Designing a minibinder against a Cannabis sativa RNase H domain

The binder covers a patch of the RNase H type-1 domain-containing protein from Cannabis sativa where strands expose valines and backbone groups, bordered by helices and an acidic loop. The binder is a helical minibinder of 84 residues that meets this surface mainly through its third and fourth helices.

Target sequence: MSMLIYLVLNQIISISDVIVNTDACVSSSDRKHSLGVVVTDENDDVKAGLIVPMVGSVPPEVAEAKAILAAISWVQATKLPVNVLQTDCKSIVDKVYNAKCHNSVVNDIVLCIKNLLLFSPNLVIVHVPRELNKIAHVCARAGLGLDSERVWNGSLPSFVT

Starting binder: SLEEAAEDYVRRVSPLLTEEQRRRYRELIDEAKRRSPPGSPRYVLSLYLSPALELAGEFRLSKEKRRQMRRAFRAFRAAVDAAQ

Here is the predicted structure of the unmutated complex.
Amino acid sequence: MSMLIYLVLNQIISISDVIVNTDACVSSSDRKHSLGVVVTDENDDVKAGLIVPMVGSVPPEVAEAKAILAAISWVQATKLPVNVLQTDCKSIVDKVYNAKCHNSVVNDIVLCIKNLLLFSPNLVIVHVPRELNKIAHVCARAGLGLDSERVWNGSLPSFVT
Amino acid sequence: SLEEAAEDYVRRVSPLLTEEQRRRYRELIDEAKRRSPPGSPRYVLSLYLSPALELAGEFRLSKEKRRQMRRAFRAFRAAVDAAQ
Repeated sequence: MSMLIYLVLNQIISISDVIVNTDACVSSSDRKHSLGVVVTDENDDVKAGLIVPMVGSVPPEVAEAKAILAAISWVQATKLPVNVLQTDCKSIVDKVYNAKCHNSVVNDIVLCIKNLLLFSPNLVIVHVPRELNKIAHVCARAGLGLDSERVWNGSLPSFVT
Repeated sequence: SLEEAAEDYVRRVSPLLTEEQRRRYRELIDEAKRRSPPGSPRYVLSLYLSPALELAGEFRLSKEKRRQMRRAFRAFRAAVDAAQ
């Protein structure tokens, strides 16, 4: 486990300009959702990724917040040299940087995100338009067809298409 | 200073934009500042990067321009880190 973490870090360091994108997909009919996390370089080439299939149907904003939390946890655990996390969920970005907290499931997850960010002082969470988040979306959608978490190093796996 | 780093970022991005896009960029920055109070250096980075990405999507900026904007952001982050 720890050796795989260091191997991923070494490969990413050699590339130097990587960004993480996150998205989530919810299937109410199948009572499941999925979290997609992808690492890309300056050429938009995929270098690593994480897909987390989840049981249960949740509101889309909850799934999006969970995807961000999973991405930060993964980046911290693997020591990936990522300083920018992009999401197309503007409301979560606003909540992360807003001092006011409301009682809700989303705000509980946002509090977890804020706590993790204390340990990654260089990581910035930003909003990105949907057309610039397509790869993360495709990954999250692919996860709806999976029975277990997938992690990879390198280009998009064939099962994502 | 953080203000100087931010202004330098805007200056580096400006040659990549048309006059219309520059006006829109300023509008998006101003809107972001009104929505959230100023704070930590990490927040200052977000205040300028999120509007730049929104602009890139709105005007469908080329992949080459987006790469140049990423390079400008690396310089911005380095300047912010040095100011601390």

All structures and outcomes here are computed, so a gain or loss reflects a predicted interface and never a measured affinity. Every change is made to the binder, and each variant is built on and compared with the best design so far.

What does E54L, in helix 3, do?

Result: Predicted affinity is much lower. E54 only grazes target H127 and P129, yet with leucine the binder cannot be placed reliably. This site may prefer a charged or polar side chain, but such light contacts do not explain the size of the loss.

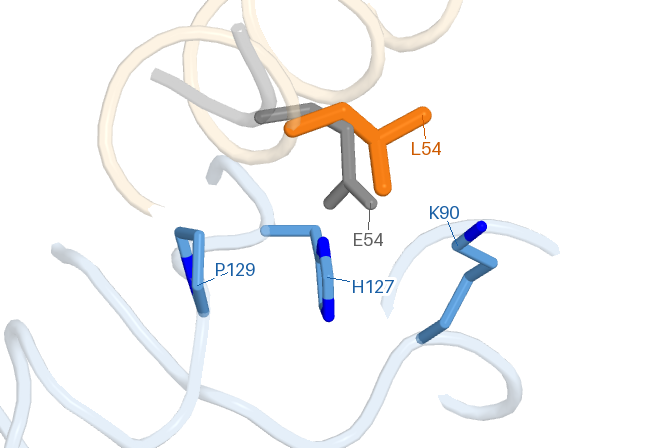
E54L laid onto the earlier design's pose near target K90, H127 and P129, with the old side chain gray, the new one orange and target residues blue. Dashes in these pictures mark polar contacts in a single prediction; the text follows the consensus of the predictions, so the two can differ.

How does L53G+R77L, in helices 3 and 4, fare?

Result: It is a large predicted loss. L53 rests against target Q86, V126 and V128, while R77 touches target N83 and N122 and hydrogen-bonds to the N122 backbone. The variant has no dependable binding arrangement. Glycine has no side chain to pack, and leucine's side chain cannot donate a hydrogen bond, so either change could be responsible.

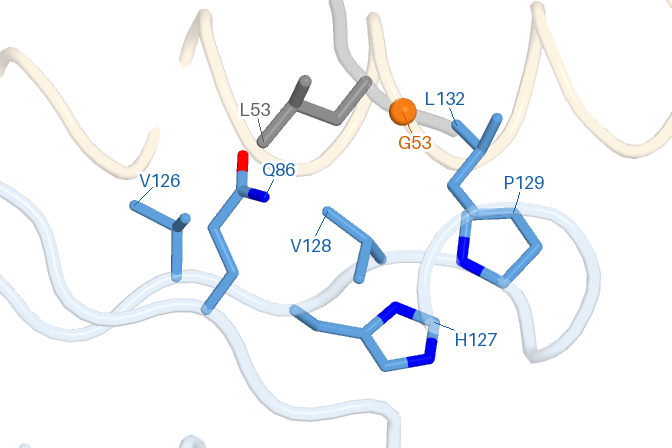
L53G beside target Q86, V126, H127 and V128.

What happens when E58D shortens an acidic side chain in helix 3?

Result: The change is expected to hurt. E58 brushes target E131, whereas aspartate keeps no lasting contact, and binder R67 loses its hydrogen bond to the target E42 backbone. Since the charge is the same, shorter reach or aspartate's weaker preference for helices may be the cause.

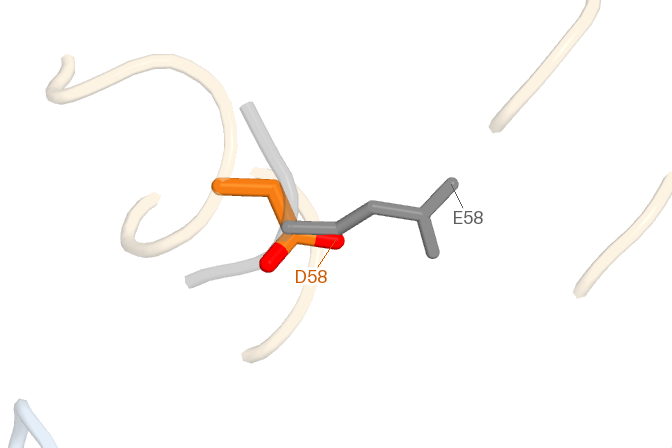
E58D, with no target residue close enough to draw.

What is the effect of L53N in helix 3?

Result: Predicted affinity is much higher, and this variant becomes the best design so far. Leucine lay against target Q86, V126 and V128. Asparagine still touches V128 and now hydrogen-bonds to Q86 and the H127 backbone. The likely lesson is that these strands offer polar partners that leucine cannot satisfy. The gain comes even though binder R67 loses its bond to the target E42 backbone, which suggests that bond is dispensable.

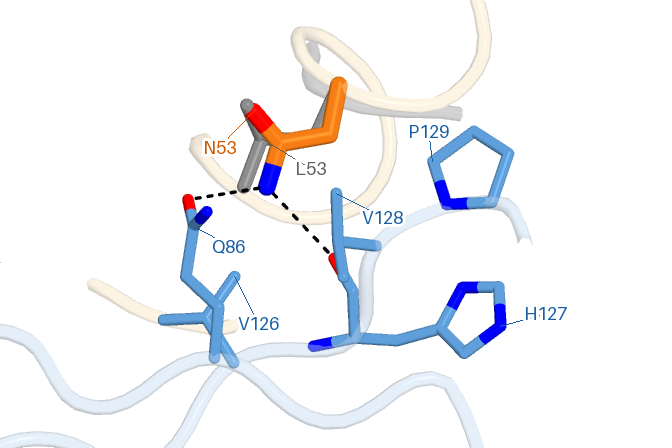
L53N among target Q86, V126, H127 and V128.

What follows from R42M+E54M, both in helix 3?

Result: The pair is predicted to impair binding severely. R42 hydrogen-bonds to the backbone of target L117, P121 and L123 and also leans on V124, while E54 skims target H127 and P129. With the methionines, no reliable complex emerges. Losing arginine's hydrogen bond donors is a plausible cause, but replacing E54 alone has already caused a large predicted loss, so the blame cannot be assigned.

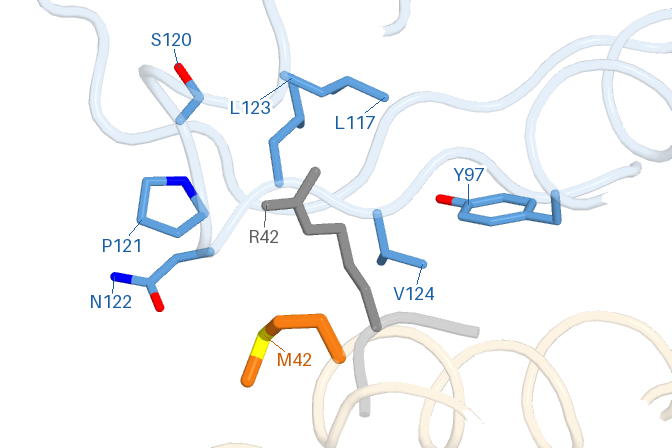
R42M near target Y97, L117, P121, L123 and V124.

How does P37Q, in a binder loop, compare?

Result: Predicted affinity is about the same. Neither proline nor glutamine stays in contact with the target, and the change is not kept.

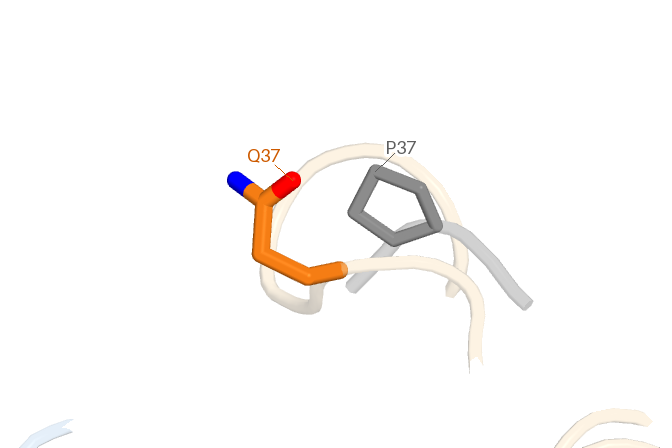
P37Q, with no target residue within drawing range.

What does R70V do in helix 4?

Result: It is expected to hurt greatly. R70 lies against target I19 and E42 and donates a hydrogen bond to the D41 backbone. With valine, the binder's placement becomes uncertain. A long, positive side chain probably suits this acidic loop, whereas valine is short, uncharged and less comfortable in a helix.

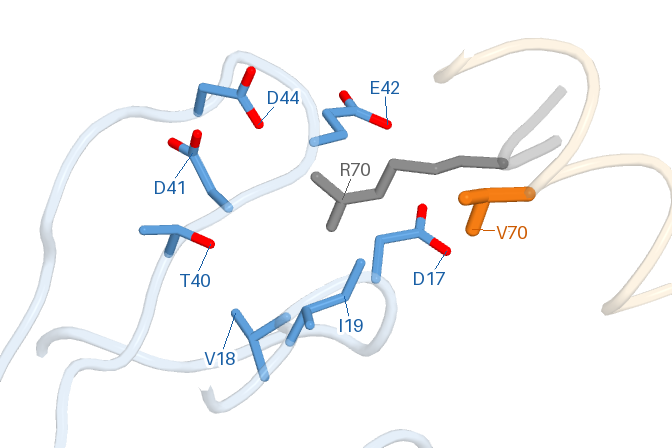
R70V facing target I19, D41, E42 and D44.

What comes of S46D+R67I, in helices 3 and 4?

Result: The predicted loss is large. S46 hydrogen-bonds to the target I125 backbone, but aspartate merely touches V126. R67 contacts target E42 and hydrogen-bonds to N43, but isoleucine only rests against N43. Binder R42 also loses its bond to target L117 and its packing with L123 and V124. Each change trades a hydrogen bond for simple contact, and either could account for the outcome.

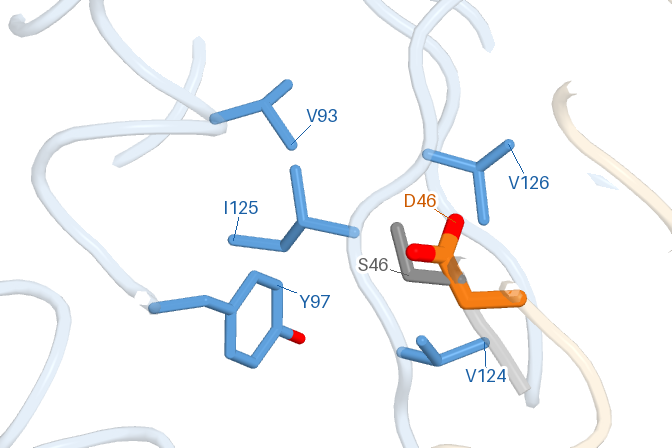
S46D beside target Y97, V124, I125 and V126.

How does P15A+Y43H, in helices 1 and 3, fare?

Result: The pair is predicted to improve binding, and both changes join L53N in the best design so far. Position 15 has no lasting target contact before or after, and histidine sits against target Y97 as tyrosine did. Binder R74 loses a salt bridge with target E42, so the contacts do not explain the gain. Alanine may steady helix 1, or the smaller ring may fit better, but neither change is tested alone.

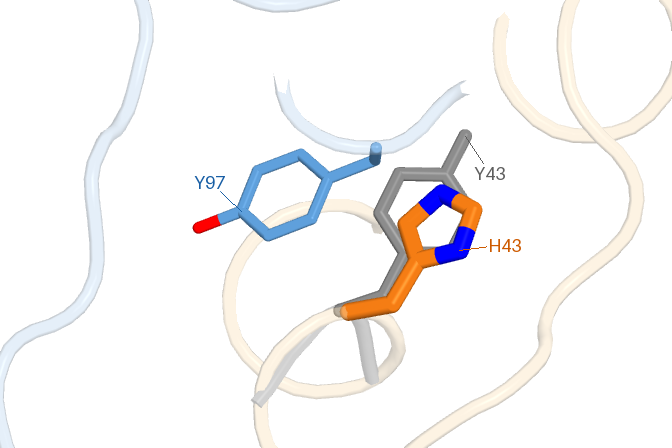
Y43H next to target Y97.

What happens when P37Q+P38T replaces neighboring loop prolines?

Result: Predicted binding is essentially unchanged, and the pair is set aside. Neither position engages the target in either form. Elsewhere, binder R74 regains its salt bridge with target E42, while binder E54 loses a salt bridge with target K90 and its packing with H127. These shifts may offset each other or simply matter little.

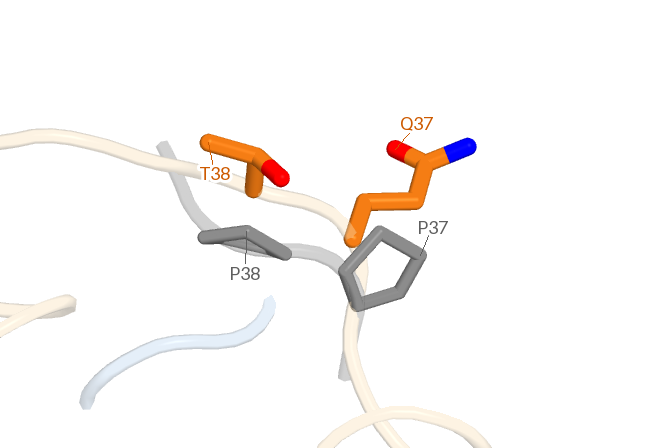
P37Q+P38T, with no target residue near enough to show.

What is the effect of K63T+R77N, both in helix 4?

Result: Predicted affinity is lower. K63 lies against target D44, whereas threonine only skirts N43 and D44. R77 hydrogen-bonds to the backbone of target N83 and N122, which asparagine hardly reaches. Both changes give up length and positive charge, a likely cause, although their shares cannot be separated.

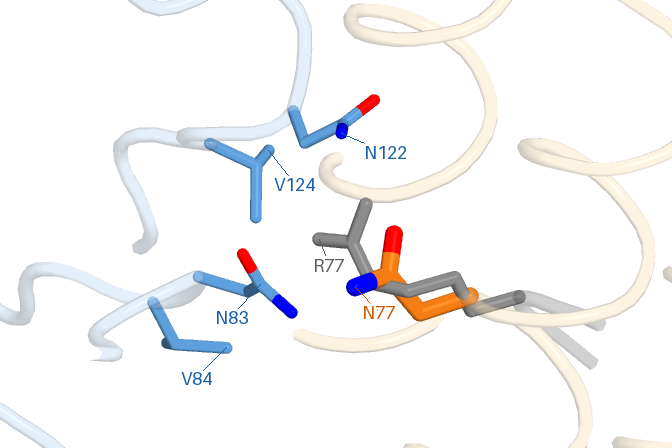
R77N near target N83, V84, N122 and V124.

How does M69G+D81L, also in helix 4, compare?

Result: There is no clear predicted gain or loss, and neither change is kept. Position 69 makes no regular target contact either way, and L81 just grazes target N122, where aspartate had no lasting partner. Binder R70 and R77 gain hydrogen bonds to the target E42 backbone and N83, respectively, while binder E54 loses its bond and packing with target H127.

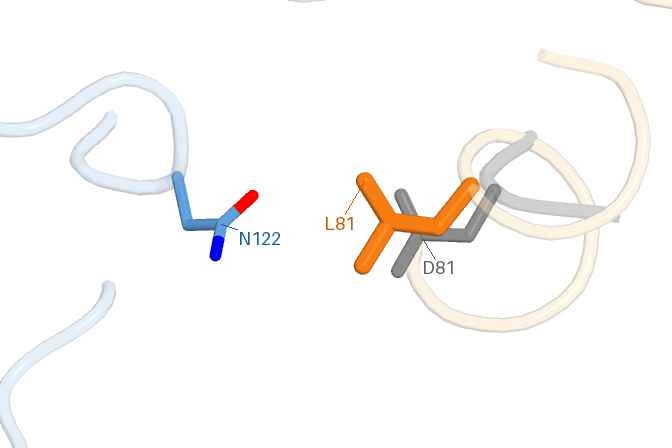
D81L beside target N122.

What does S1G+P37Q, at the binder's N terminus and in a loop, do?

Result: Predicted affinity holds roughly level, so the best design so far stands. Neither position has a persistent target partner before or after. Binder S50 and E54 lose some contact with target H127, at no evident cost.

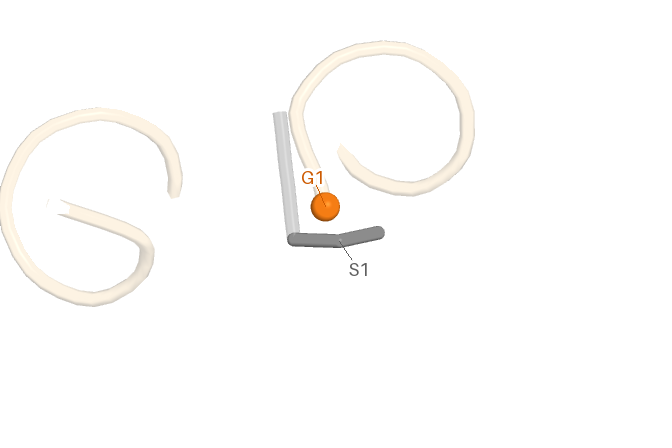
S1G, with no target residue close enough to appear.

What follows from S46T+G57N, both in helix 3?

Result: The pair is expected to hurt badly. S46 touches target Y97 and hydrogen-bonds to the I125 backbone; threonine contacts Y97 and V124 without that bond. G57 lightly meets target P129, E131 and L132; asparagine bonds to the H127 backbone and presses against P129. The binder shifts, making new contacts through its L45, L49 and N53. Meanwhile, binder R35 loses a salt bridge with target D94, and binder R42 loses its contact with target Y97 and its bond to L117. Added bulk at either position may push helix 3 out of place.

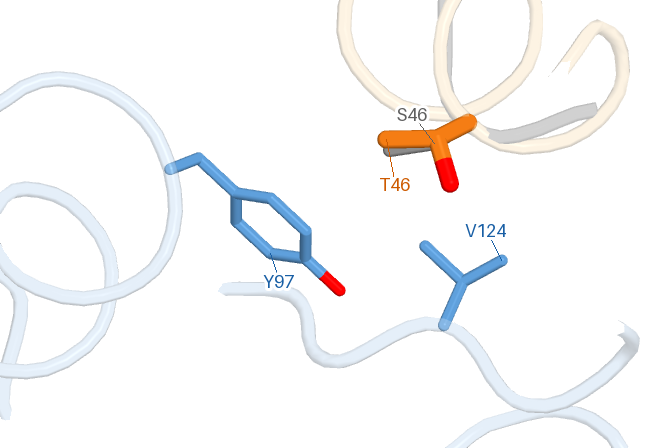
S46T near target Y97 and V124, with the old binder laid onto the new pose.

What comes of S50T+D81L, in helices 3 and 4?

Result: Predicted binding is about the same, and the pair is not adopted. S50 touches target H127 and hydrogen-bonds to its backbone, whereas threonine only brushes V126 and H127. L81 again adds a faint contact with target N122. Binder R35 gains contact with target K90, and binder R77 gains a bond to target N83, while binder L49 and E54 lose packing with target V84 and H127, respectively. The S50 bond appears dispensable, unless these gains compensate for it.

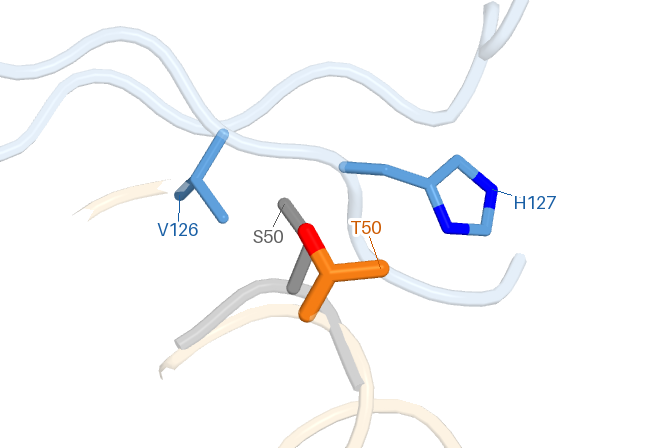
S50T beside target V126 and H127.

The best design overall carries P15A+Y43H+L53N. Its predicted affinity is much higher than that of the starting binder, and its interface is modelled with confidence.

Final binder: SLEEAAEDYVRRVSALLTEEQRRRYRELIDEAKRRSPPGSPRHVLSLYLSPANELAGEFRLSKEKRRQMRRAFRAFRAAVDAAQ

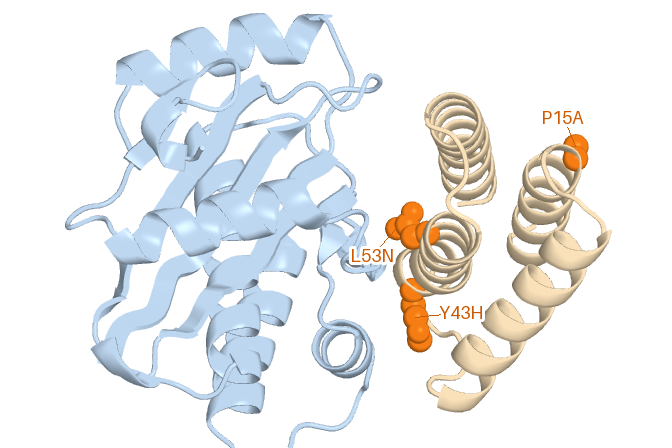
The whole final complex, with the target pale blue, the binder pale orange and the side chains changed by P15A+Y43H+L53N as orange spheres.

The predictions favor a binder that offers hydrogen bonds to this target's exposed backbone. In helix 3, the clearest case is asparagine at 53, which pairs with target Q86 and the H127 backbone. Arginine at 42 reaches the backbone of target L117, S120 and L123, and a small serine at 46 meets that of I125, although the evidence for both comes from paired changes. Glutamate at 54, near target K90 and H127, is favored over leucine. Histidine at 43, against target Y97, is favored together with alanine at 15. Binder L45, L49 and F73 supply nonpolar cover for target V124, V126 and V84, but no variant tests them.

In helix 4, the predictions favor long, positive side chains. The strongest evidence is for R70 at the target's acidic loop, with binder K63, R66 and R67 alongside it, R74 at target D17, and R77 at the backbone of target N83 and N122. The predictions argue against making this face shorter or nonpolar, shortening binder E58, or enlarging binder positions 46 and 57 together. The changes tried at binder positions 1, 37, 38, 50, 69 and 81 make little predicted difference.